The target is a polymerase nucleotidyl transferase domain-containing protein from unclassified Elusimicrobiota, and the sequence used here may be just one domain of it.

Target sequence: MAKTQNKIKEIIKEYIVLLSQDIEIRKIILFGSFAKGKHYKDSDIDLAIISPDFRDKDHIENMKFLIYKTINLEGPPIEPLPYTPEEYKKCDSRSFLAEIKRTGKVIFSH

Starting antibody Fv: VH: EVQLVESGGGLVQPGGSLRLSCAASGFTFSDRRMSWVRQAPGKGLEWVSLISYSGSTYYADSVKGRFIISRDNSKNTLYLQMNSLRAEDTAVYYCARTSKWGAFDVWGQGTTVTVSS VL: DIQLTQSPSFLSASVGDRVTITCRASQGIGLYLAWYQQKPGKAPKLLIYGADILQSGVPSRFSGSGSGTEFKLTISSLQPEDFATYYCQQRNRTSSWTFGQGTRLEIK

This is the structural model for those sequences.
């Protein structure tokens, strides 16, 4: 458990370094099984990435960028979701993002 | 409409200094990485410098120690202070907005710097 | 430093032709390649980024392909407004930004 948590933190830290080369990261929220403490050794790492750099492109193009940054990371797969700061502030209470905000853990904030 | 407008180019002697400005409009300037890119007469494009939204700076080897990139987010303005100018610095200087794939998605019209004795 | 070499450096073609320009990187750059069009006296215009993603407002006759060290820009049916100089550009996490030497495309 402690070794798995440290490995997860290291993988996420490396991912943040790779993203920061190309985007402004406002916030990262860990959600899903790792945030709830219900993870297995090979569970996906679910991250919501809030950045102003996602304003100018559609969701598919932003997903392609985020997933591309994961391909050389070793460990459980990161499953990233892109959100704009505006989406983060103005989400419907029943949306998936609202669930992420209620149940996730903010692990990076700028 | 997204716009970048450079100014401050001119004729300067070798060893002299010049400051370029780039006025930005139509987007949230403080959220974007900005670059200077130059093009010598009849030549290709050369990246010069980048400043991040947090103020970190990066330079091509050809200009390190001589050029200083800066930004004033309250004025939506990017700057390039060019010192110890050399003939090989003669170029059109473009202001450019940097995107998440490291491409330059918006360009100004350019301002011309001529370094000549 | 990563060097980009375009081929050909010069190309003569007719309206309606299919044109392909190649960019080779001295090291692997993944998908971090962009293509630009530049007309005389004008600033460059972004065409393609992320190797194959079309910039908003760019005609669909432009396409990009490749990964790693070899990349191609294709114009499927050349139009009069496409006669220009084309540049590839890379950005790698450990290197500065660099451009290819350019490909000048002229009317035949």
């Amino acid at each position: 458990m402690a070794k798995t948590q440290n490995k997860i933190k290291e993988i996420i830290k490396e991912y943040i370094v790779l993203l920061s080369q190309d985007i402004e990261i406002r916030k990262i929220i860990l959600f899903g099984s790792f945030a709830k403490g219900k993870h297995y050794k090979d569970s996906d790492i679910d991250l919501a990435i809030i950045s102003p750099d996602f304003r100018d492109k559609d969701h598919i193009e932003n997903m392609k960028f985020l997933i591309y940054k994961t391909i050389n990371l070793e460990g459980p797969p990161i499953e990233p979701l892109p959100y704009t700061p505006e989406e983060y502030k103005k989400c419907d209470s029943r949306s998936f993002l609202a669930e992420i905000k209620r149940t996730g853990k903010v692990i990076f904030s700028h | 409409e997204v716009q970048l407008v450079e100014s401050g180019g001119g004729l300067v002697q070798p060893g002299g200094s010049l400051r370029l400005s780039c006025a930005a409009s139509g987007f949230t300037f403080s959220d974007r990485r900005m670059s200077w890119v130059r093009q010598a007469p009849g030549k290709g494009l050369e990246w010069v410098s980048l400043i991040s939204y947090s103020g970190s700076t990066y330079y091509a080897d050809s200009v390190k120690g001589r050029f200083i990139i800066s930004r004033d987010n309250s004025k939506n303005t990017l700057y390039l202070q060019m010192n110890s100018l050399r003939a090989e610095d003669t170029a059109v200087y473009y202001c450019a907005r940097t995107s998440k794939w490291g491409a330059f998605d918006v360009w100004g019209q350019g301002t011309t710097v001529t370094v000549s004795s | 430093d990563i060097q980009l070499t375009q081929s050909p450096s010069f190309l003569s073609a007719s309206v309606g032709d299919r044109v392909t320009i190649t960019c080779r990187a001295s090291q692997g750059i993944g998908l971090y390649l962009a293509w630009y069009q530049q007309k005389p006296g004008k600033a460059p215009k972004l065409l393609i980024y992320g190797a194959d993603i079309l910039q908003s407002g760019v005609p669909s006759r432009f396409s990009g392909s490749g990964s790693g060290t070899e990349f191609k820009l294709t114009i499927s049916s050349l139009q009069p407004e496409d006669f220009a100089t084309y540049y590839c550009q890379q950005r790698n996490r450990t290197s500065s930004w660099t451009f290819g030497q350019g490909t000048r495309l002229e009317i035949k």

The site is mostly helical and rich in charge. It takes in Ser20 to Glu24, the strand residue Arg26, Pro52 to Lys57, and a helix face running from Glu61 to Lys69 that presents Phe65 and Tyr68. Antibody residues carry the prefix H: or L: for the heavy or light chain, and residues without a prefix belong to the target. Numbering is sequential along each chain.

Every structure and every verdict on binding here comes from computation, not from experiment. Each candidate is built from, and compared with, the incumbent, meaning the best design so far.

## Candidate 1

What happens when H:R33Q, L:Y49R and L:D52Y are made together? The set is predicted to weaken binding, and the starting design stays.

In that design, H:Arg33 hydrogen-bonds to the Gln21 backbone and rests against Asp22, L:Tyr49 hydrogen-bonds to Lys57 and Glu61, and L:Asp52 forms a salt bridge with Lys64. The candidate has no reliable pose to inspect. Placing arginine near Lys57 while removing the acid beside Lys64 plausibly spoils the charge match, but no single change can be blamed.

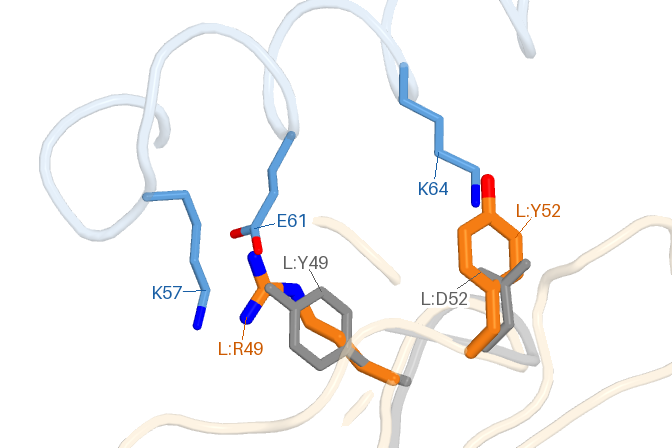
L:Y49R and L:D52Y are laid onto the earlier pose near Lys57, Glu61 and Lys64, with old side chains in gray, new ones in orange and target residues in blue. The close-ups each come from a single predicted structure, whose polar contacts are dashed; the description keeps to bonds found in a majority of the models.

## Candidate 2

How does L:L31M fare in CDR-L1? It is predicted to be helpful, and becomes the incumbent.

Methionine lies against Tyr68 as leucine did, though without the backbone hydrogen bond. Elsewhere, H:Tyr53 gains a hydrogen bond to Asp53, H:Trp101 reaches Glu61, and L:Tyr32 swaps its bond to Asp22 for one to the Phe65 backbone. Other contacts lapse, including the salt bridge from H:Asp31 to Arg26. The flexible side chain may let the interface settle differently, since the local contact alone does not explain the gain.

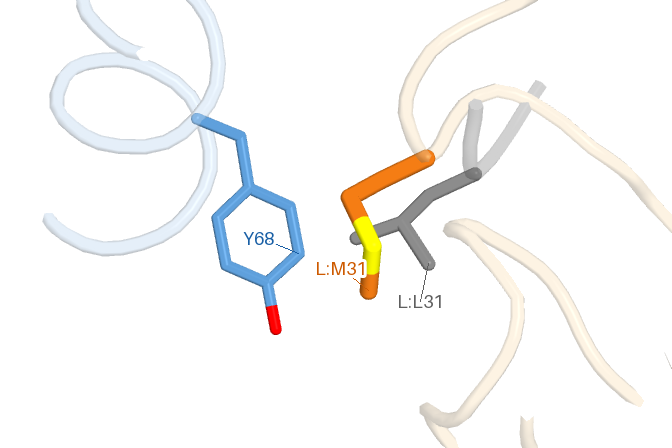
L:L31M is shown beside Tyr68.

## Candidate 3

What does H:Y53T do in CDR-H2? This change is predicted to strengthen binding and is carried forward.

Tyrosine packs against Ile23, Glu24 and Asp53, and hydrogen-bonds to Asp53 and the Asp22 backbone. The much smaller threonine only grazes Glu24, while L:Met31 picks up contact with Ile71. Losing so much contact does not account for an improvement, although the ring may have been an awkward fit.

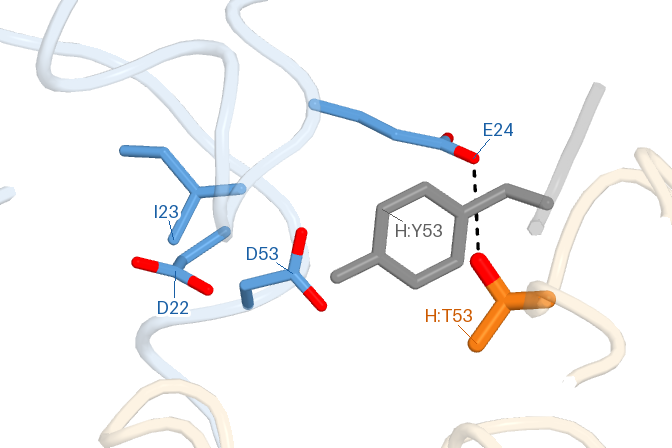
H:Y53T is shown with Asp22, Ile23, Glu24 and Asp53.

## Candidate 4

What follows from L:R91N in CDR-L3? Predicted binding weakens sharply, so the incumbent stands.

L:Arg91 leans on Gln21 and forms a salt bridge with Asp22. Asparagine is shorter and neutral, and with it the antibody finds no dependable placement. The likely inference is that Asp22 needs a positive partner with arginine's reach.

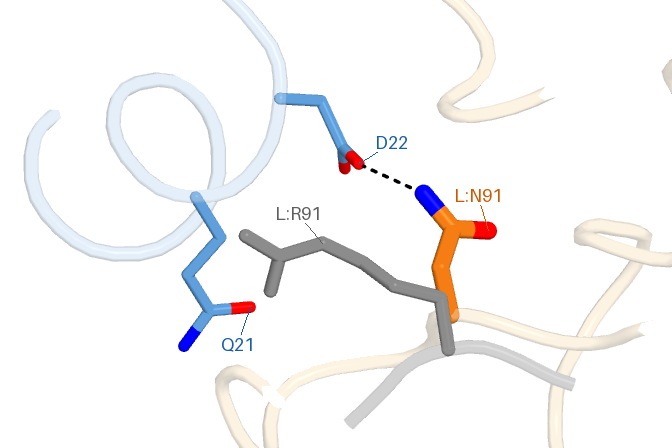
L:R91N is shown near Gln21 and Asp22.

## Candidate 5

What is the joint effect of H:S52Q, H:S99M and L:T94S? The trio is predicted to be very harmful and is dropped.

H:Ser52 only brushes Glu24, and neither H:Ser99 nor L:Thr94 holds a steady target contact. Even so, the modelled complex becomes uncertain. The old contacts offer no explanation, and the three effects cannot be separated.

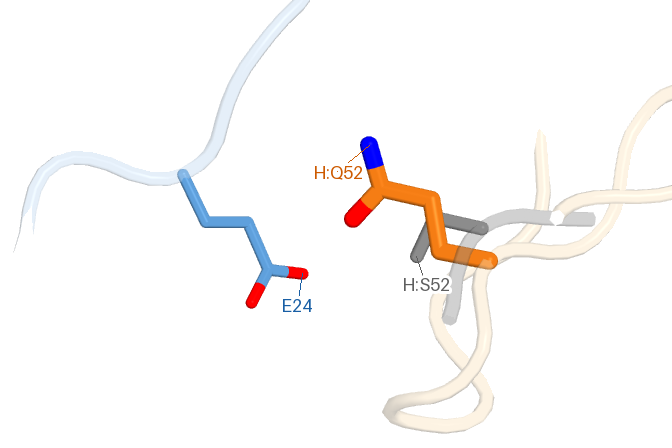
H:S52Q is laid onto the earlier pose near Glu24.

## Candidate 6

How does H:R33H perform alone in CDR-H1? It is predicted to weaken binding greatly, and is not kept.

In the incumbent, H:Arg33 both packs against Asp22 and forms a salt bridge with it. Histidine is shorter and mostly uncharged, and no convincing pose emerges. In this setting, the lost charge pair is a plausible cause.

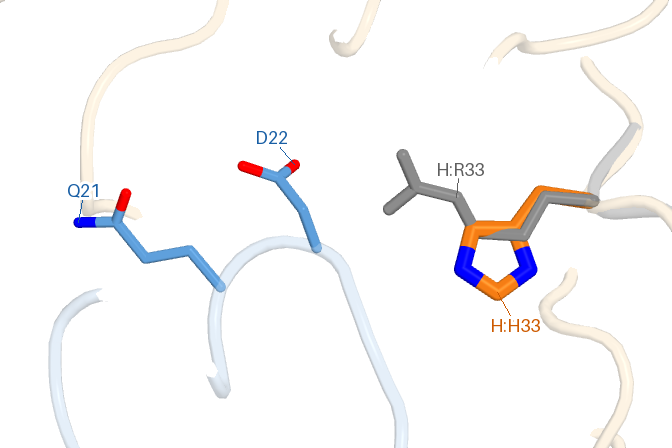
H:R33H is laid onto the earlier pose beside Gln21 and Asp22.

## Candidate 7

What if H:R33H comes with H:S99M and L:S95Y? The combination is predicted to strengthen binding, and it takes over as incumbent.

The pose shifts. H:His33 gives up arginine's salt bridge but stays against Asp22 and hydrogen-bonds to the Ser20 backbone. Where the two serines had no steady contact, H:Met99 skims Asp22 and Lys57, and L:Tyr95 packs on Gln21. H:Asp31 regains its salt bridge to Arg26 and H:Arg32 pairs with Asp53, while H:Lys100 lets go of Ile23, Asp53 and Asp56.

Histidine's effect therefore depends on its company. The new tyrosine may support the shifted arrangement, but it is never tested alone.

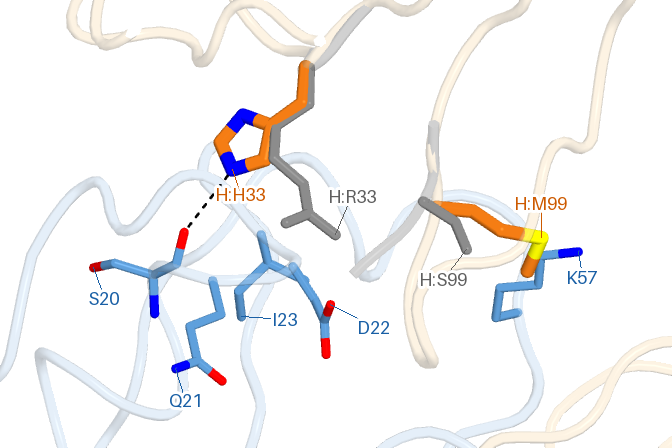
H:R33H and H:S99M are shown near Ser20, Gln21, Asp22, Ile23 and Lys57, with the old binder laid onto the new pose.

## Candidate 8

Where do H:T53K, L:G30M and L:R91Q lead? Together they are predicted to be severely harmful, leaving the incumbent in place.

Beforehand, H:Thr53 now hydrogen-bonds to Glu24, L:Gly30 lies at the edge of Tyr68, and L:Arg91 bonds to Gln21 and pairs with Asp22. Afterwards, no pose can be trusted. Glutamine would remove a positive charge close to Lys69, but also the salt bridge. That loss echoes candidate 4, though the other changes may contribute.

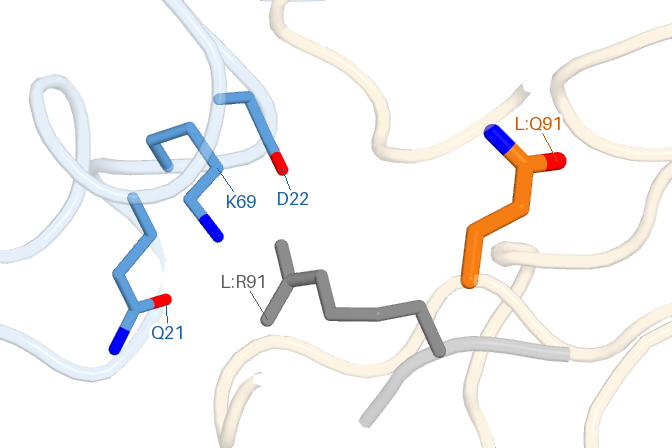
L:R91Q is laid onto the earlier pose among Gln21, Asp22 and Lys69.

## Candidate 9

What comes of H:G102A in CDR-H3? A large loss of binding is predicted, and glycine stays.

H:Gly102 makes only slight contact with Asp22, yet adding a methyl group leaves the complex without a settled pose. There may be no room for a side chain, or the loop may need a backbone shape that glycine adopts more easily.

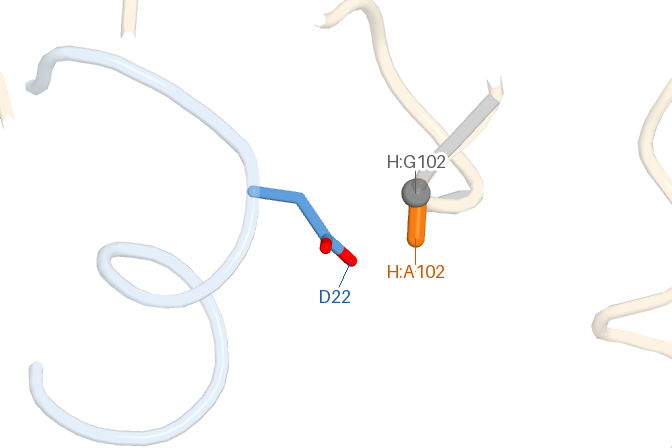
H:G102A is laid onto the earlier pose next to Asp22.

## Candidate 10

How does the interface respond to H:H33Y? The change is predicted to be strongly harmful and is set aside.

H:His33 fits against Asp22 while bonding to the Ser20 backbone. Tyrosine is also aromatic, but it is longer and carries its polar group farther out. It probably cannot reproduce that geometry, although the prediction is too uncertain to show where it goes.

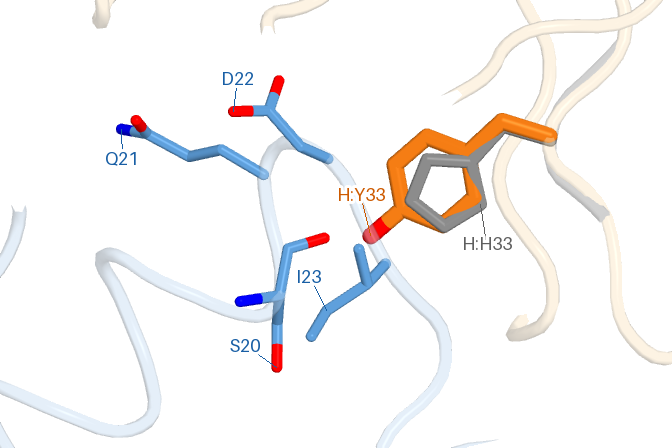
H:H33Y is laid onto the earlier pose by Ser20, Gln21, Asp22 and Ile23.

## Candidate 11

What do H:S52Q, H:K100M and L:I53S do as a group? They are predicted to be helpful, and all three enter the incumbent.

H:Met100 loses lysine's hydrogen bond to Asn62 but keeps the packing on Phe54 and Phe65, whose rings should suit an uncharged side chain. L:Ser53 replaces isoleucine's packing on Glu61 with hydrogen bonds to Glu61 and Lys64, a sensible match for a charged surface. H:Gln52 lightly touches Ser20 and Gln21, where serine had no steady contact.

H:Met99 and L:Tyr49 also settle against Lys57, and the tyrosine loses its bond to Glu61. The credit belongs to the group.

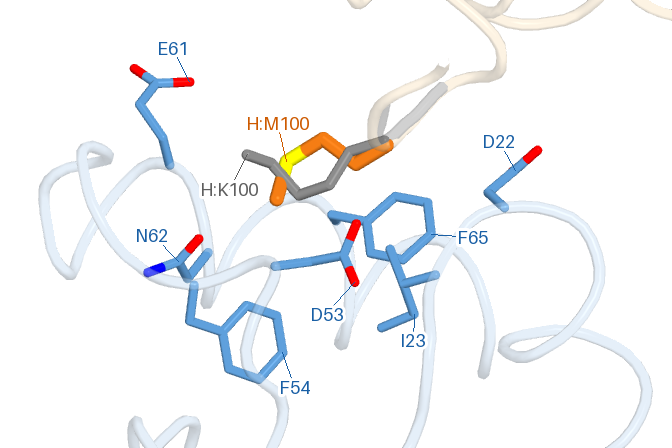
H:K100M is shown with nearby target residues, including Phe54, Asn62 and Phe65.

## Candidate 12

What results from pairing L:Q55E with L:T94S? The pair is predicted to be harmless but no real help, so the incumbent remains.

L:Glu55 turns glutamine's faint contact with Lys57 into a salt bridge. L:Ser94, like the threonine before it, has no lasting contact with the target. An exposed charge pair may gain little over contact with water, or the serine may offset a benefit.

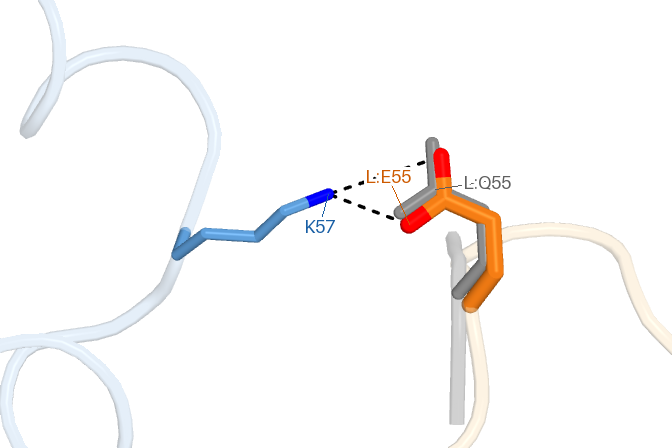
L:Q55E is shown facing Lys57.

## Candidate 13

And if L:Q55E is paired with H:T98N? This pairing is predicted to strengthen binding and becomes the incumbent.

The same salt bridge to Lys57 appears. Neither threonine nor asparagine at H:98 touches the target steadily, but H:Arg32 gains packing on Asp53 and L:Arg91 loses its bond to Gln21. Comparison with candidate 12 suggests that the accompanying change matters. Asparagine might influence the shape of CDR-H3, though the contacts do not establish this.

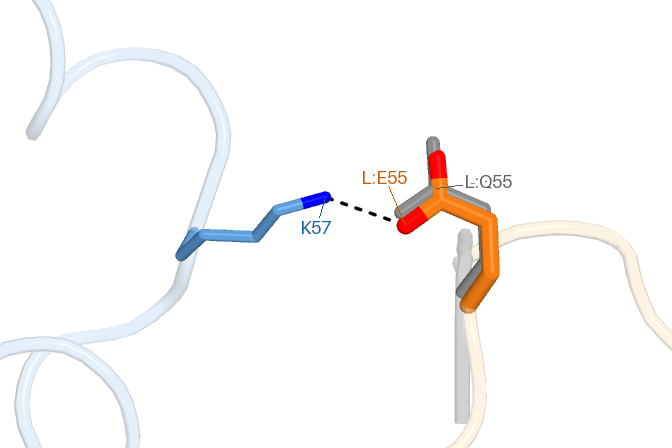
L:Q55E is shown with Lys57 in this candidate.

## Candidate 14

What difference does L:D52E make in CDR-L2? Predicted binding is essentially unchanged, and aspartate is retained.

The longer glutamate keeps the charge but loses the salt bridge to Lys64. L:Ser53 and H:Trp101 also lose touch with that lysine, while H:Met100 gains packing on Asn62. These contacts with Lys64 appear dispensable here, or are compensated.

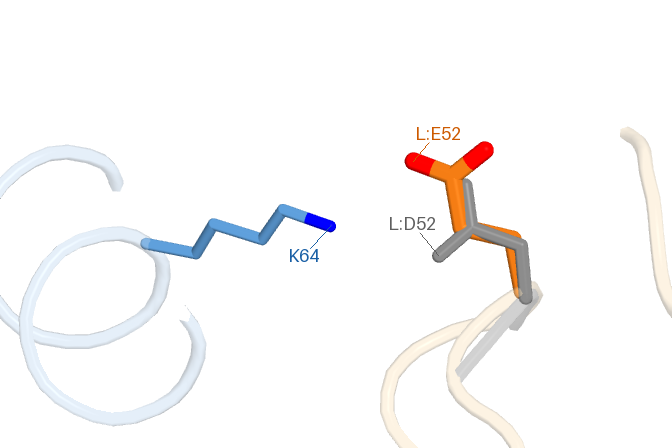
L:D52E is shown near Lys64.

## Candidate 15

How does L:Y32D play out in CDR-L1? It is predicted to be harmless, without any clear gain, and is not adopted.

Tyrosine hydrogen-bonds to Asp22 and Lys69 and packs against both, as well as Tyr68. Aspartate forms a salt bridge with Lys69 but brings a like charge close to Asp22. H:Trp101 gains contacts with Asp22 and Lys69, and L:Arg91 regains its bond to Gln21, whereas H:Met99 leaves Lys57 and L:Met31 loses a backbone bond to Tyr68. The gains and losses seem to cancel.

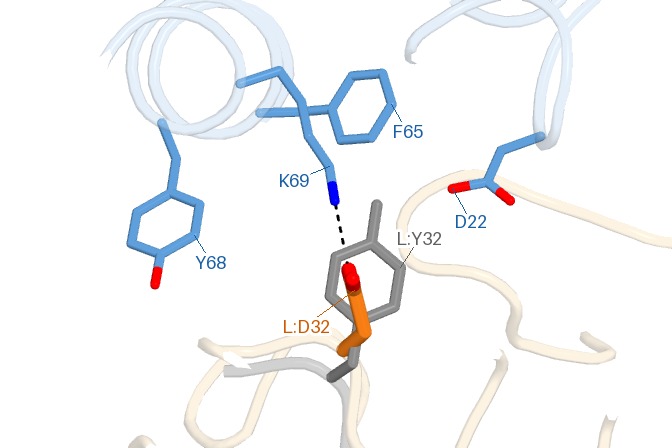
L:Y32D is shown with Asp22, Phe65, Tyr68 and Lys69.

## The resulting design

Candidate 13 is the best overall, with a confidently modelled interface and predicted binding far better than at the start. It carries H:R33H, H:S52Q, H:Y53T, H:T98N, H:S99M, H:K100M, L:L31M, L:I53S, L:Q55E and L:S95Y.

Final sequence: VH: EVQLVESGGGLVQPGGSLRLSCAASGFTFSDRHMSWVRQAPGKGLEWVSLIQTSGSTYYADSVKGRFIISRDNSKNTLYLQMNSLRAEDTAVYYCARNMMWGAFDVWGQGTTVTVSS VL: DIQLTQSPSFLSASVGDRVTITCRASQGIGMYLAWYQQKPGKAPKLLIYGADSLESGVPSRFSGSGSGTEFKLTISSLQPEDFATYYCQQRNRTYSWTFGQGTRLEIK

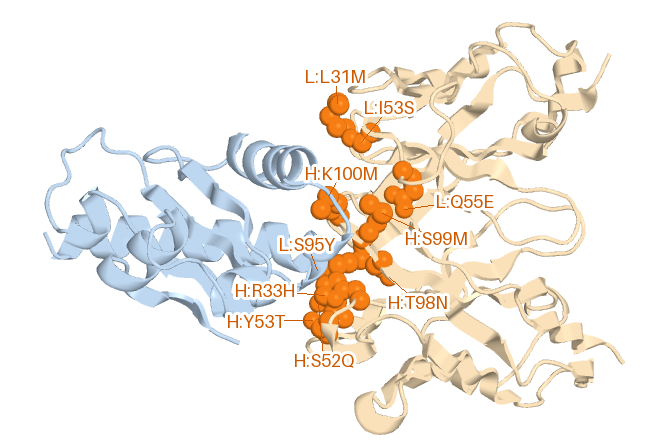
The whole final complex is shown with the target in pale blue, the binder in pale orange and side chains that differ from the start as orange spheres.

## What this target wants

The predictions favor a closely fitted group around Ser20 to Asp22. Arginine at L:91 supplies a salt bridge to Asp22, and glycine at H:102 offers it a backbone hydrogen bond. Histidine at H:33 suits the site in the company of H:Met99 and L:Tyr95. Next door, a small threonine at H:53 is preferred to tyrosine against Glu24.

The aromatic patch of Phe54, Phe65 and Tyr68 is met by nonpolar packing from H:Met100, H:Trp101 and L:Met31. Around it, the best model matches the charges: H:Asp31 with Arg26 and Arg55, H:Arg32 with Asp53 and Asp56, H:Arg97 with Asp56, and L:Glu55 with Lys57. Polar L:Ser53 serves Glu61 and Lys64, while L:32 and L:52 each tolerate a substitution.

The predictions argue against a neutral amide at L:91, even a small side chain at H:102, tyrosine at H:33, and histidine there without supporting changes. They also favor judging changes in combination, because an extra salt bridge does not guarantee a better design and a position with little contact can still be decisive.